The chemical problem at this site is how to cover a largely hydrophobic, mostly helical surface while accommodating the charged and polar groups scattered through it. The target is a Crp/Fnr family transcriptional regulator from Corallincola, and the binder is a helical miniprotein of 64 residues.

Target sequence: MTQNEMIELLHSLAVFKDLSHRQHVVLAKYAVIEEIPAGEILISDGVCFDRLSLILAGKVGYYRQERGAAESLVMESYQSYFVGIFGLLFKRSPGVKARVLEPVKMLSLQFEHIAFFEKNEPAIALALYKNISMLCAETILRVINK

Starting binder: RERELDIEDFTLEEYKSLILYALAVRFGDTSFARALREGKTFKEIIKEDENSERELEGFARFFL

Structure prediction before any mutation:
């Protein structure tokens, strides 16, 4: 994907709204597209997910590991959901396993680059967290409007 | 009247707290949603519930 194609993709995504062209150019240098086949493990004991990813297509399943028992599926994430929010906020792996259920395409930013933005591009970091919180808050509003 | 989200002047840490509450609601914790339905703002809930971040961290480590 060219840098111009990445900039156009970033412009189309709500998570990157209200940013200047310069800020999109900066983000485009660090954002990557990942395509991961079904069956792959994203999060497990010894398998760290070190990035924040927005699912553009496909599906991820989350499994609770029970002691001495088979894993049980507890959550699915798909288009417009994030992978890696726990790691972003707590800087450690969650206590669940994450597996690709349908081949995923994701837009990803490494945690170390987000931390760099917090120090050196604070307006980008603030907009990123604001836009993530707005997207997550829509889920809350759907629950209270039922 | 539909409730609007008034988050334009949040600090970075307040946005992080809002994300944590949204995760809890998504995974079955409805205390945040109930507070919103009772008319509290996001800022009020975050300020009143400082210990919730530790509880949400414990909850979220099993799901994300």
């Amino acid at each position: 994907m060219t840098q111009n194609e990445m900039i156009e993709l970033l412009h189309s995504l709500a998570v990157f709204k209200d940013l200047s062209h310069r800020q999109h150019v900066v983000l485009a240098k660090y954002a990557v597209i990942e395509e991961i086949p079904a069956g792959e493990i994203l999060i497990s004991d010894g398998v760290c997910f070190d990035r924040l990813s927005l699912i553009l297509a496909g599906k991820v399943g989350y499994y609770r590991q029970e002691r001495g028992a088979a894993e049980s599926l507890v959550m699915e994430s798909y288009q417009s959901y994030f992978v890696g929010i726990f790691g972003l906020l707590f800087k450690r792996s969650p206590g669940v396993k994450a597996r690709v259920l349908e081949p995923v395409k994701m837009l990803s930013l490494q945690f170390e680059h987000i931390a760099f933005f917090e120090k050196n591009e604070p307006a980008i970091a603030l907009a990123l967290y604001k836009n993530i919180s707005m997207l997550c808050a829509e889920t809350i509003l759907r629950v209270i409007n039922k | 009247r539909e409730r609007e989200l008034d988050i334009e002047d949040f600090t970075l840490e307040e946005y992080k707290s809002l994300i944590l509450y949204a995760l809890a609601v998504r995974f079955g914790d409805t205390s945040f949603a109930r507070a919103l339905r009772e008319g509290k703002t996001f800022k009020e809930i975050i300020k009143e519930d400082e210990n919730s971040e530790r509880e949400l961290e414990g909850f979220a480590r099993f799901f994300l």

All structures and binding effects here come from computed models of the complex, and none is measured.

At the outset, the binder's first helix runs across target Leu89, Tyr129, Ser133 and Ile140. Its N-terminal loop lies over target Met134 and Ala137, and its C-terminal end meets target Phe86. Each round makes swaps in the baseline, the best design so far.

Round 1 tries L5N with L20F, and the modelled variant appears to be a weaker binder. In the baseline, Leu5 reaches from the N-terminal loop to target Ala137 and Leu141, while Leu20 in the first helix meets target Leu89 and Phe90. The variant cannot be placed reliably. Asparagine may be too polar for its patch, or phenylalanine too bulky.

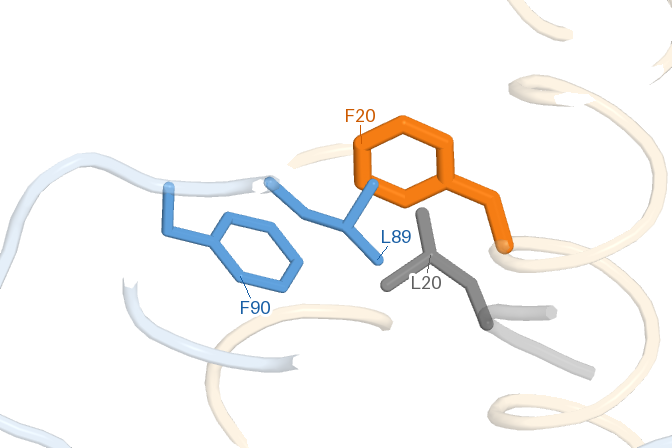
L20F beside target Leu89 and Phe90, with the old side chain gray, the new one orange and target residues blue. These views use one predicted model apiece and draw its polar contacts as dashes; the text goes by what most predictions agree on, which may be fewer bonds.

If the binder undergoes Y15A and L64S in round 2, the complex is predicted to form less readily. The first helix loses a ring spanning target Leu126, Tyr129, Lys130 and Ser133, and the tail loses a leucine against target Tyr62 and Phe86. Less buried surface is a plausible cause, though the new arrangement is uncertain.

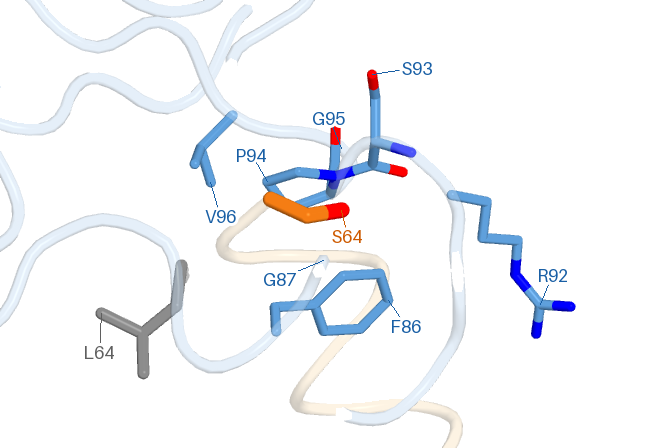
L64S laid onto the earlier pose, near target Phe86, Arg92 and Pro94.

Once E8L and A60I are made in round 3, the computed interaction is undermined. Leucine cannot keep the salt bridge from the binder's loop to target Lys130, and isoleucine may crowd the spot where the fourth helix meets target Phe86. With no dependable geometry, either explanation remains possible.

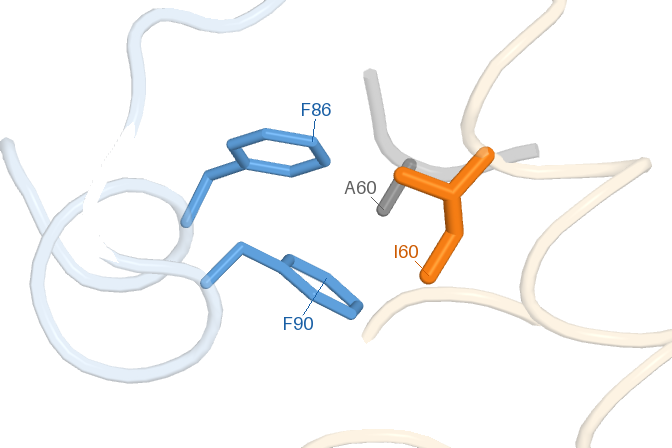
A60I with target Phe86 and Phe90.

In round 4, I7L with L12A is expected to weaken the complex, and no convincing fit emerges. Binder Ile7 rests on target Met134, and Leu12, early in the first helix, on target Glu118, Leu126 and Tyr129. Trimming leucine to alanine is the more drastic change, which makes it the likelier suspect.

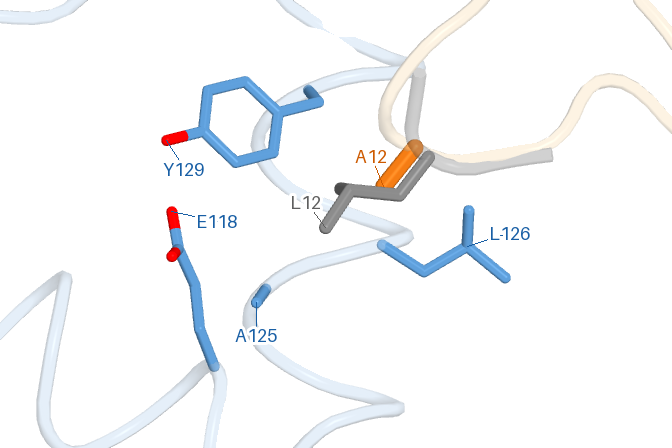
L12A with target Glu118, Ala125, Leu126 and Tyr129.

Predicted affinity following E2R and E53R, in round 5, turns out higher. Binder Glu2 in the loop only brushes target Asn145, Glu53 in the fourth helix has no lasting partner, and neither arginine finds one. Elsewhere, binder Phe42 gains target Ala137 and Leu141, and binder Ala60 gains target Phe90. Binder Leu5 lets go of target Leu141, and binder Glu57 of target Phe90 and Arg92. The shift toward positive charge may matter, but direct contacts do not explain the gain. Both swaps enter the baseline.

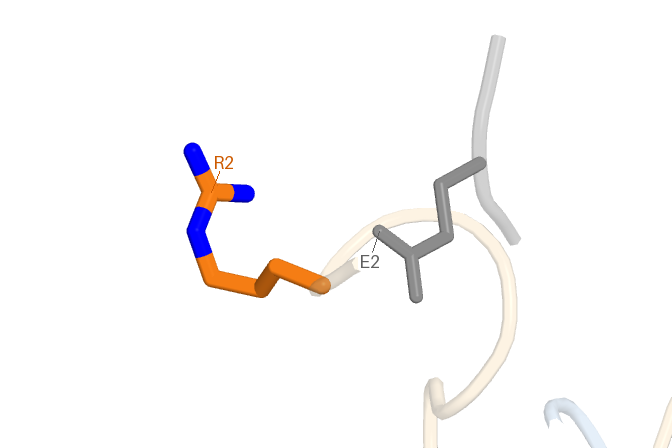
E2R with the old binder laid onto the new pose and no target residue near enough to draw.

Round 6 brings K16V and F27I, and in the model this is seemingly a far weaker binder, with no settled placement. Both swaps fall in the first helix. Valine gives up the lysine's salt bridge to target Glu118 and its long reach along target Leu89 and Tyr129, while isoleucine replaces a ring against target Val74 and Met75. Both newcomers are also beta-branched, which helices tend to disfavor.

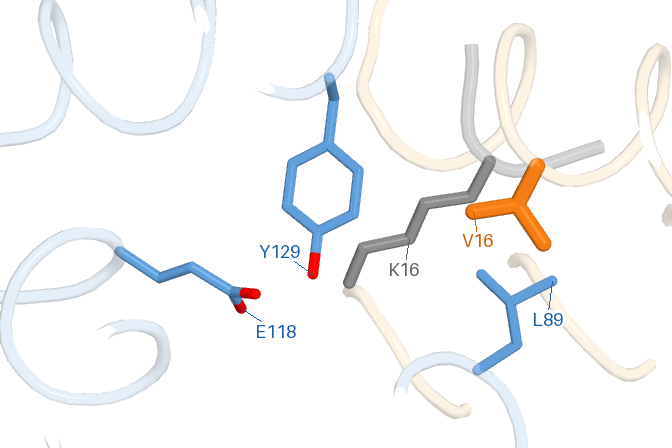
K16V laid onto the earlier pose, with target Leu89, Glu118 and Tyr129.

With L36F and F62Y in round 7, the complex is predicted to form about as readily as before. In the second helix, Phe36 keeps target Ile144 and adds Leu141, but binder Phe42 loses that same leucine, so the changes may cancel. In the fourth helix, a glancing contact with target Arg64 becomes a backbone hydrogen bond. The baseline stands.

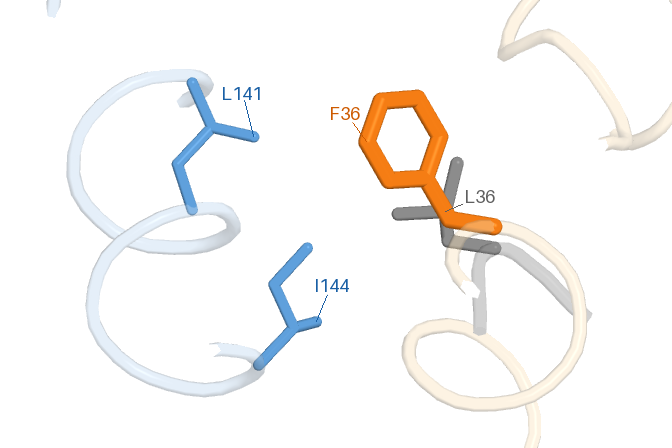
L36F with target Leu141 and Ile144, the old binder laid onto the new pose.

Once L5R and L20N are made in round 8, the modelled interaction is severely undermined and its geometry unclear. The leucines cover target Ala137 and the Leu89 and Phe90 pair, respectively. Charged or polar replacements would be costly to strip of water against such nonpolar partners.

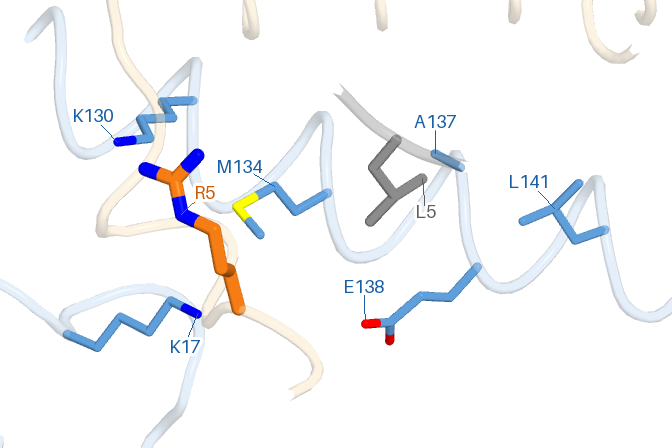
L5R laid onto the earlier pose, near target Met134, Ala137, Glu138 and Leu141.

Round 9 pairs Y15I with L20F, which is expected to weaken the complex greatly. Isoleucine probably cannot match the tyrosine's spread from target Leu126 to Ser133, and phenylalanine may fit poorly against target Leu89 and Phe90. No trustworthy structure results. Both binder positions have figured in earlier losses, but never alone.

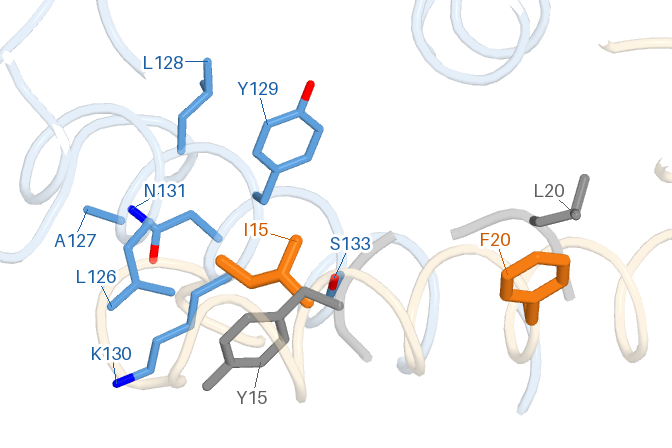
The Y15I, L20F variant laid onto the earlier pose, near target Leu126, Tyr129, Lys130 and Ser133.

Computed affinity following L5V and L12M, in round 10's place or any other, would be hard to guess; round 10 itself tries F27K and A60L, and computed affinity turns out much lower. Lysine brings a charge to the site facing target Val74 and Met75, and leucine adds bulk where a methyl group meets target Phe90. Either could explain why the binder finds no clear seat.

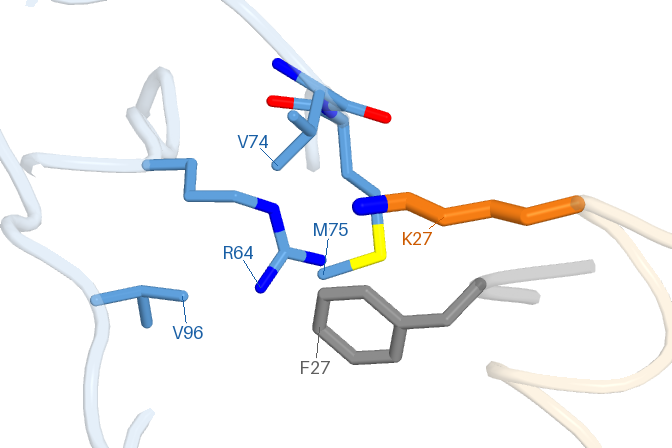
F27K laid onto the earlier pose, with target Arg64, Val74, Met75 and Val96.

The L5V and L12M variant of round 11, modelled with the target, looks a far weaker binder. Valine shortens the reach toward target Ala137, and methionine offers target Leu126 and Tyr129 a more flexible chain. Shape may matter as much as hydrophobicity, but without a reliable structure the size of the loss is unexplained.

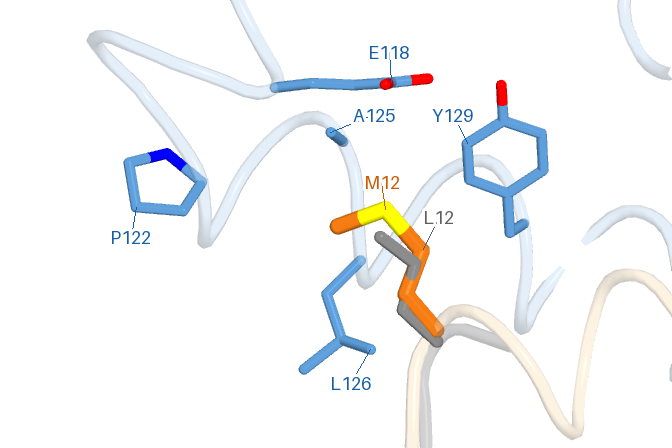
L12M near target Glu118, Leu126 and Tyr129.

If the binder takes A22I and A60G in round 12, the complex is expected to form less readily. Ile22 in the first helix keeps target Cys136 and Ile140 and adds Ala137, yet binder Ile19 loses target Ile85, and binder Arg26 its hydrogen bond to target Ser77. The extra bulk may nudge the helix away. Gly60 only grazes target Phe86 and Phe90 and may loosen its own helix.

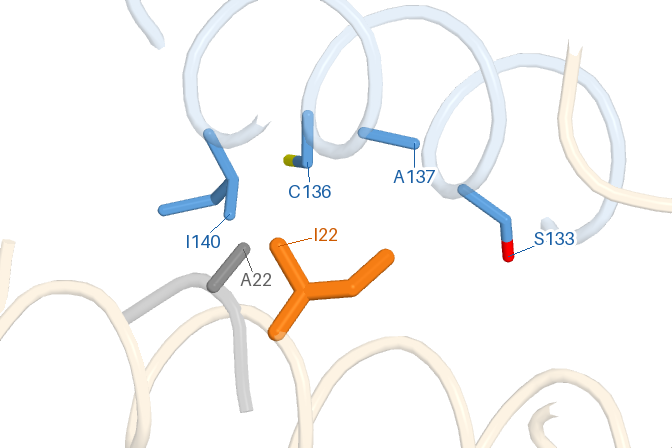
A22I with target Ser133, Cys136, Ala137 and Ile140.

Once I7W and F27I are made in round 13, the predicted interaction is badly undermined, leaving the binder's position uncertain. Tryptophan may be too large for the loop's seat on target Met134, and the aromatic ring against target Val74 and Met75 is again missing.

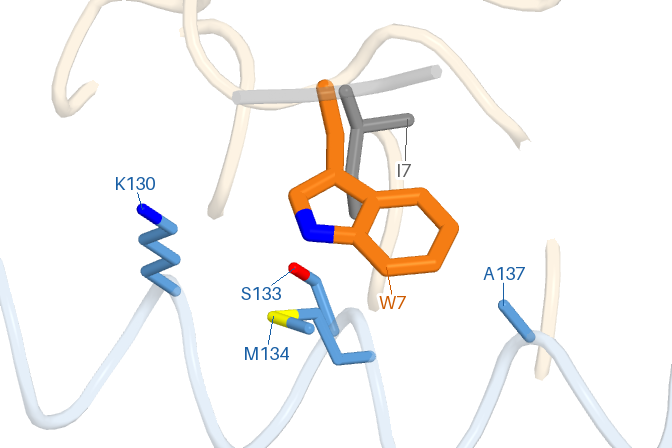
I7W with target Lys130, Ser133, Met134 and Ala137.

In round 14, R1S with R26Q is expected to leave binding about unchanged. Binder Arg1 has no stable partner, but Arg26 in the first helix lies against target Met75 and Tyr81 and hydrogen-bonds to Ser77 and the Glu76 backbone. Glutamine merely skims target Met75 and Thr139. Perhaps those hydrogen bonds only just repay the cost of displacing water. Neither swap is kept.

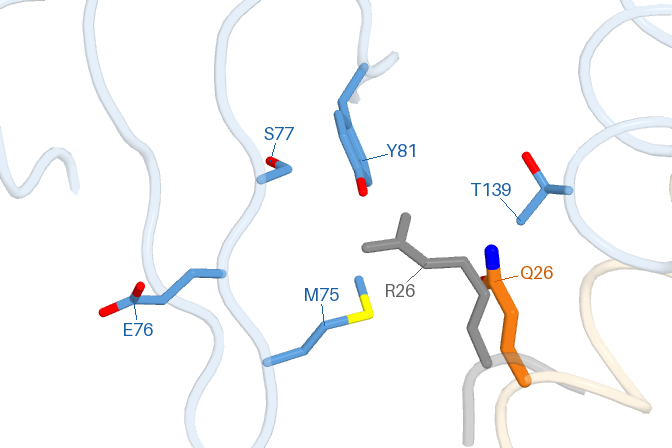
R26Q with target Met75, Glu76, Ser77, Tyr81 and Thr139.

Predicted affinity following R3K and L64Q, in round 15, turns out higher. Binder position 3 makes no lasting contact either way. At the tail, glutamine leaves target Phe86 but stays against Arg92, a neighbor that may suit a polar residue. Binder Tyr21 and Leu36 also pick up target Ile140, so the gain could be indirect. Both swaps join the baseline.

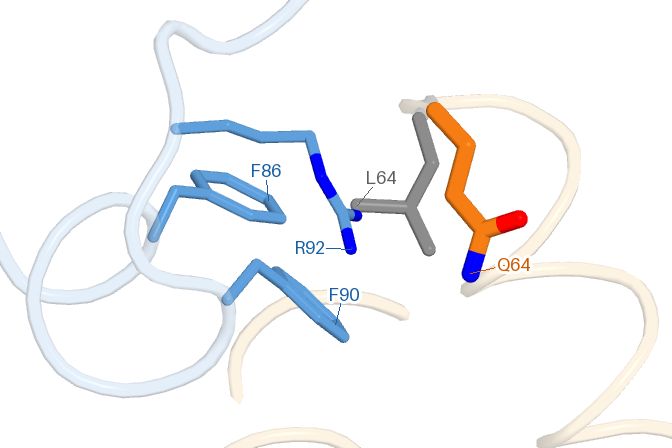
L64Q with target Phe86, Phe90 and Arg92.

Round 16 tries I7L with L18V, and the modelled variant appears to be a stronger binder. Leu7 keeps target Met134 and adds Ser133, which the smaller Val18 in the first helix still touches. Binder Leu5 gains target Glu138 and binder Ile19 gains target Tyr129, while binder Leu12 loses target Leu126 and binder Tyr21 and Ala22 lose target Ile140. Valine may make room for the loop to settle. Both swaps are kept, and the result points further toward L12A as the trouble in round 4.

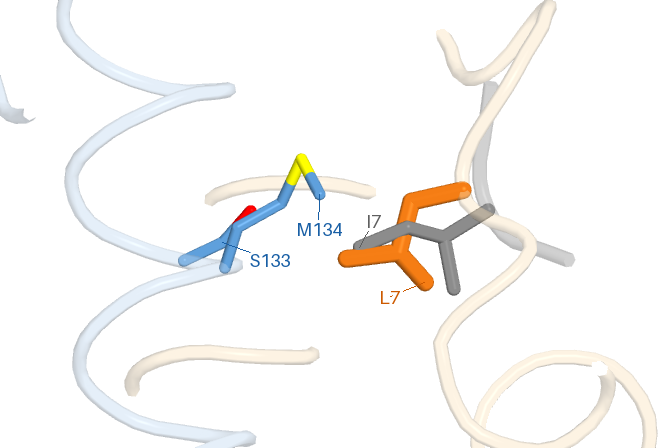
I7L with target Ser133 and Met134.

The best design overall carries E2R, R3K, I7L, L18V, E53R and L64Q. It is predicted to bind far better than the start, with a confidently modelled interface.

Final binder: RRKELDLEDFTLEEYKSVILYALAVRFGDTSFARALREGKTFKEIIKEDENSRRELEGFARFFQ

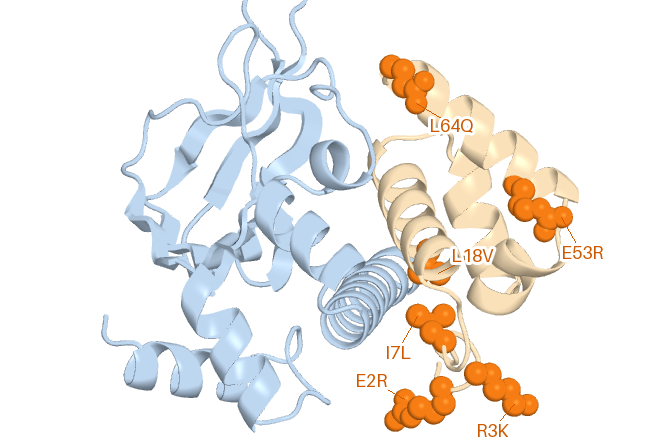
The final complex, with the target pale blue, the binder pale orange and side chains that differ from the start as orange spheres.

The predictions favor a hydrophobic first helix laid across target Leu89, Tyr129 and Ser133. On the binder, that means aromatic Tyr15 and Phe27, aliphatic Leu12, Ile19, Leu20 and Leu23, and a compact Val18, flanked by salt bridges from Glu8 to target Lys130 and from Lys16 to target Glu118. They also favor leucines at binder positions 5 and 7 over the target's Met134 to Leu141 stretch, and alanines at binder positions 22 and 60. Glutamine is tolerated at binder positions 26 and 64, and arginines at 2 and 53 are preferred together over glutamates.

Because the swaps come in pairs, each single preference is an inference. Taken together, the models argue against polar residues at binder positions 5, 20 and 27, against removing the rings at 15 and 27, and against extra bulk at 7, 20, 22 and 60.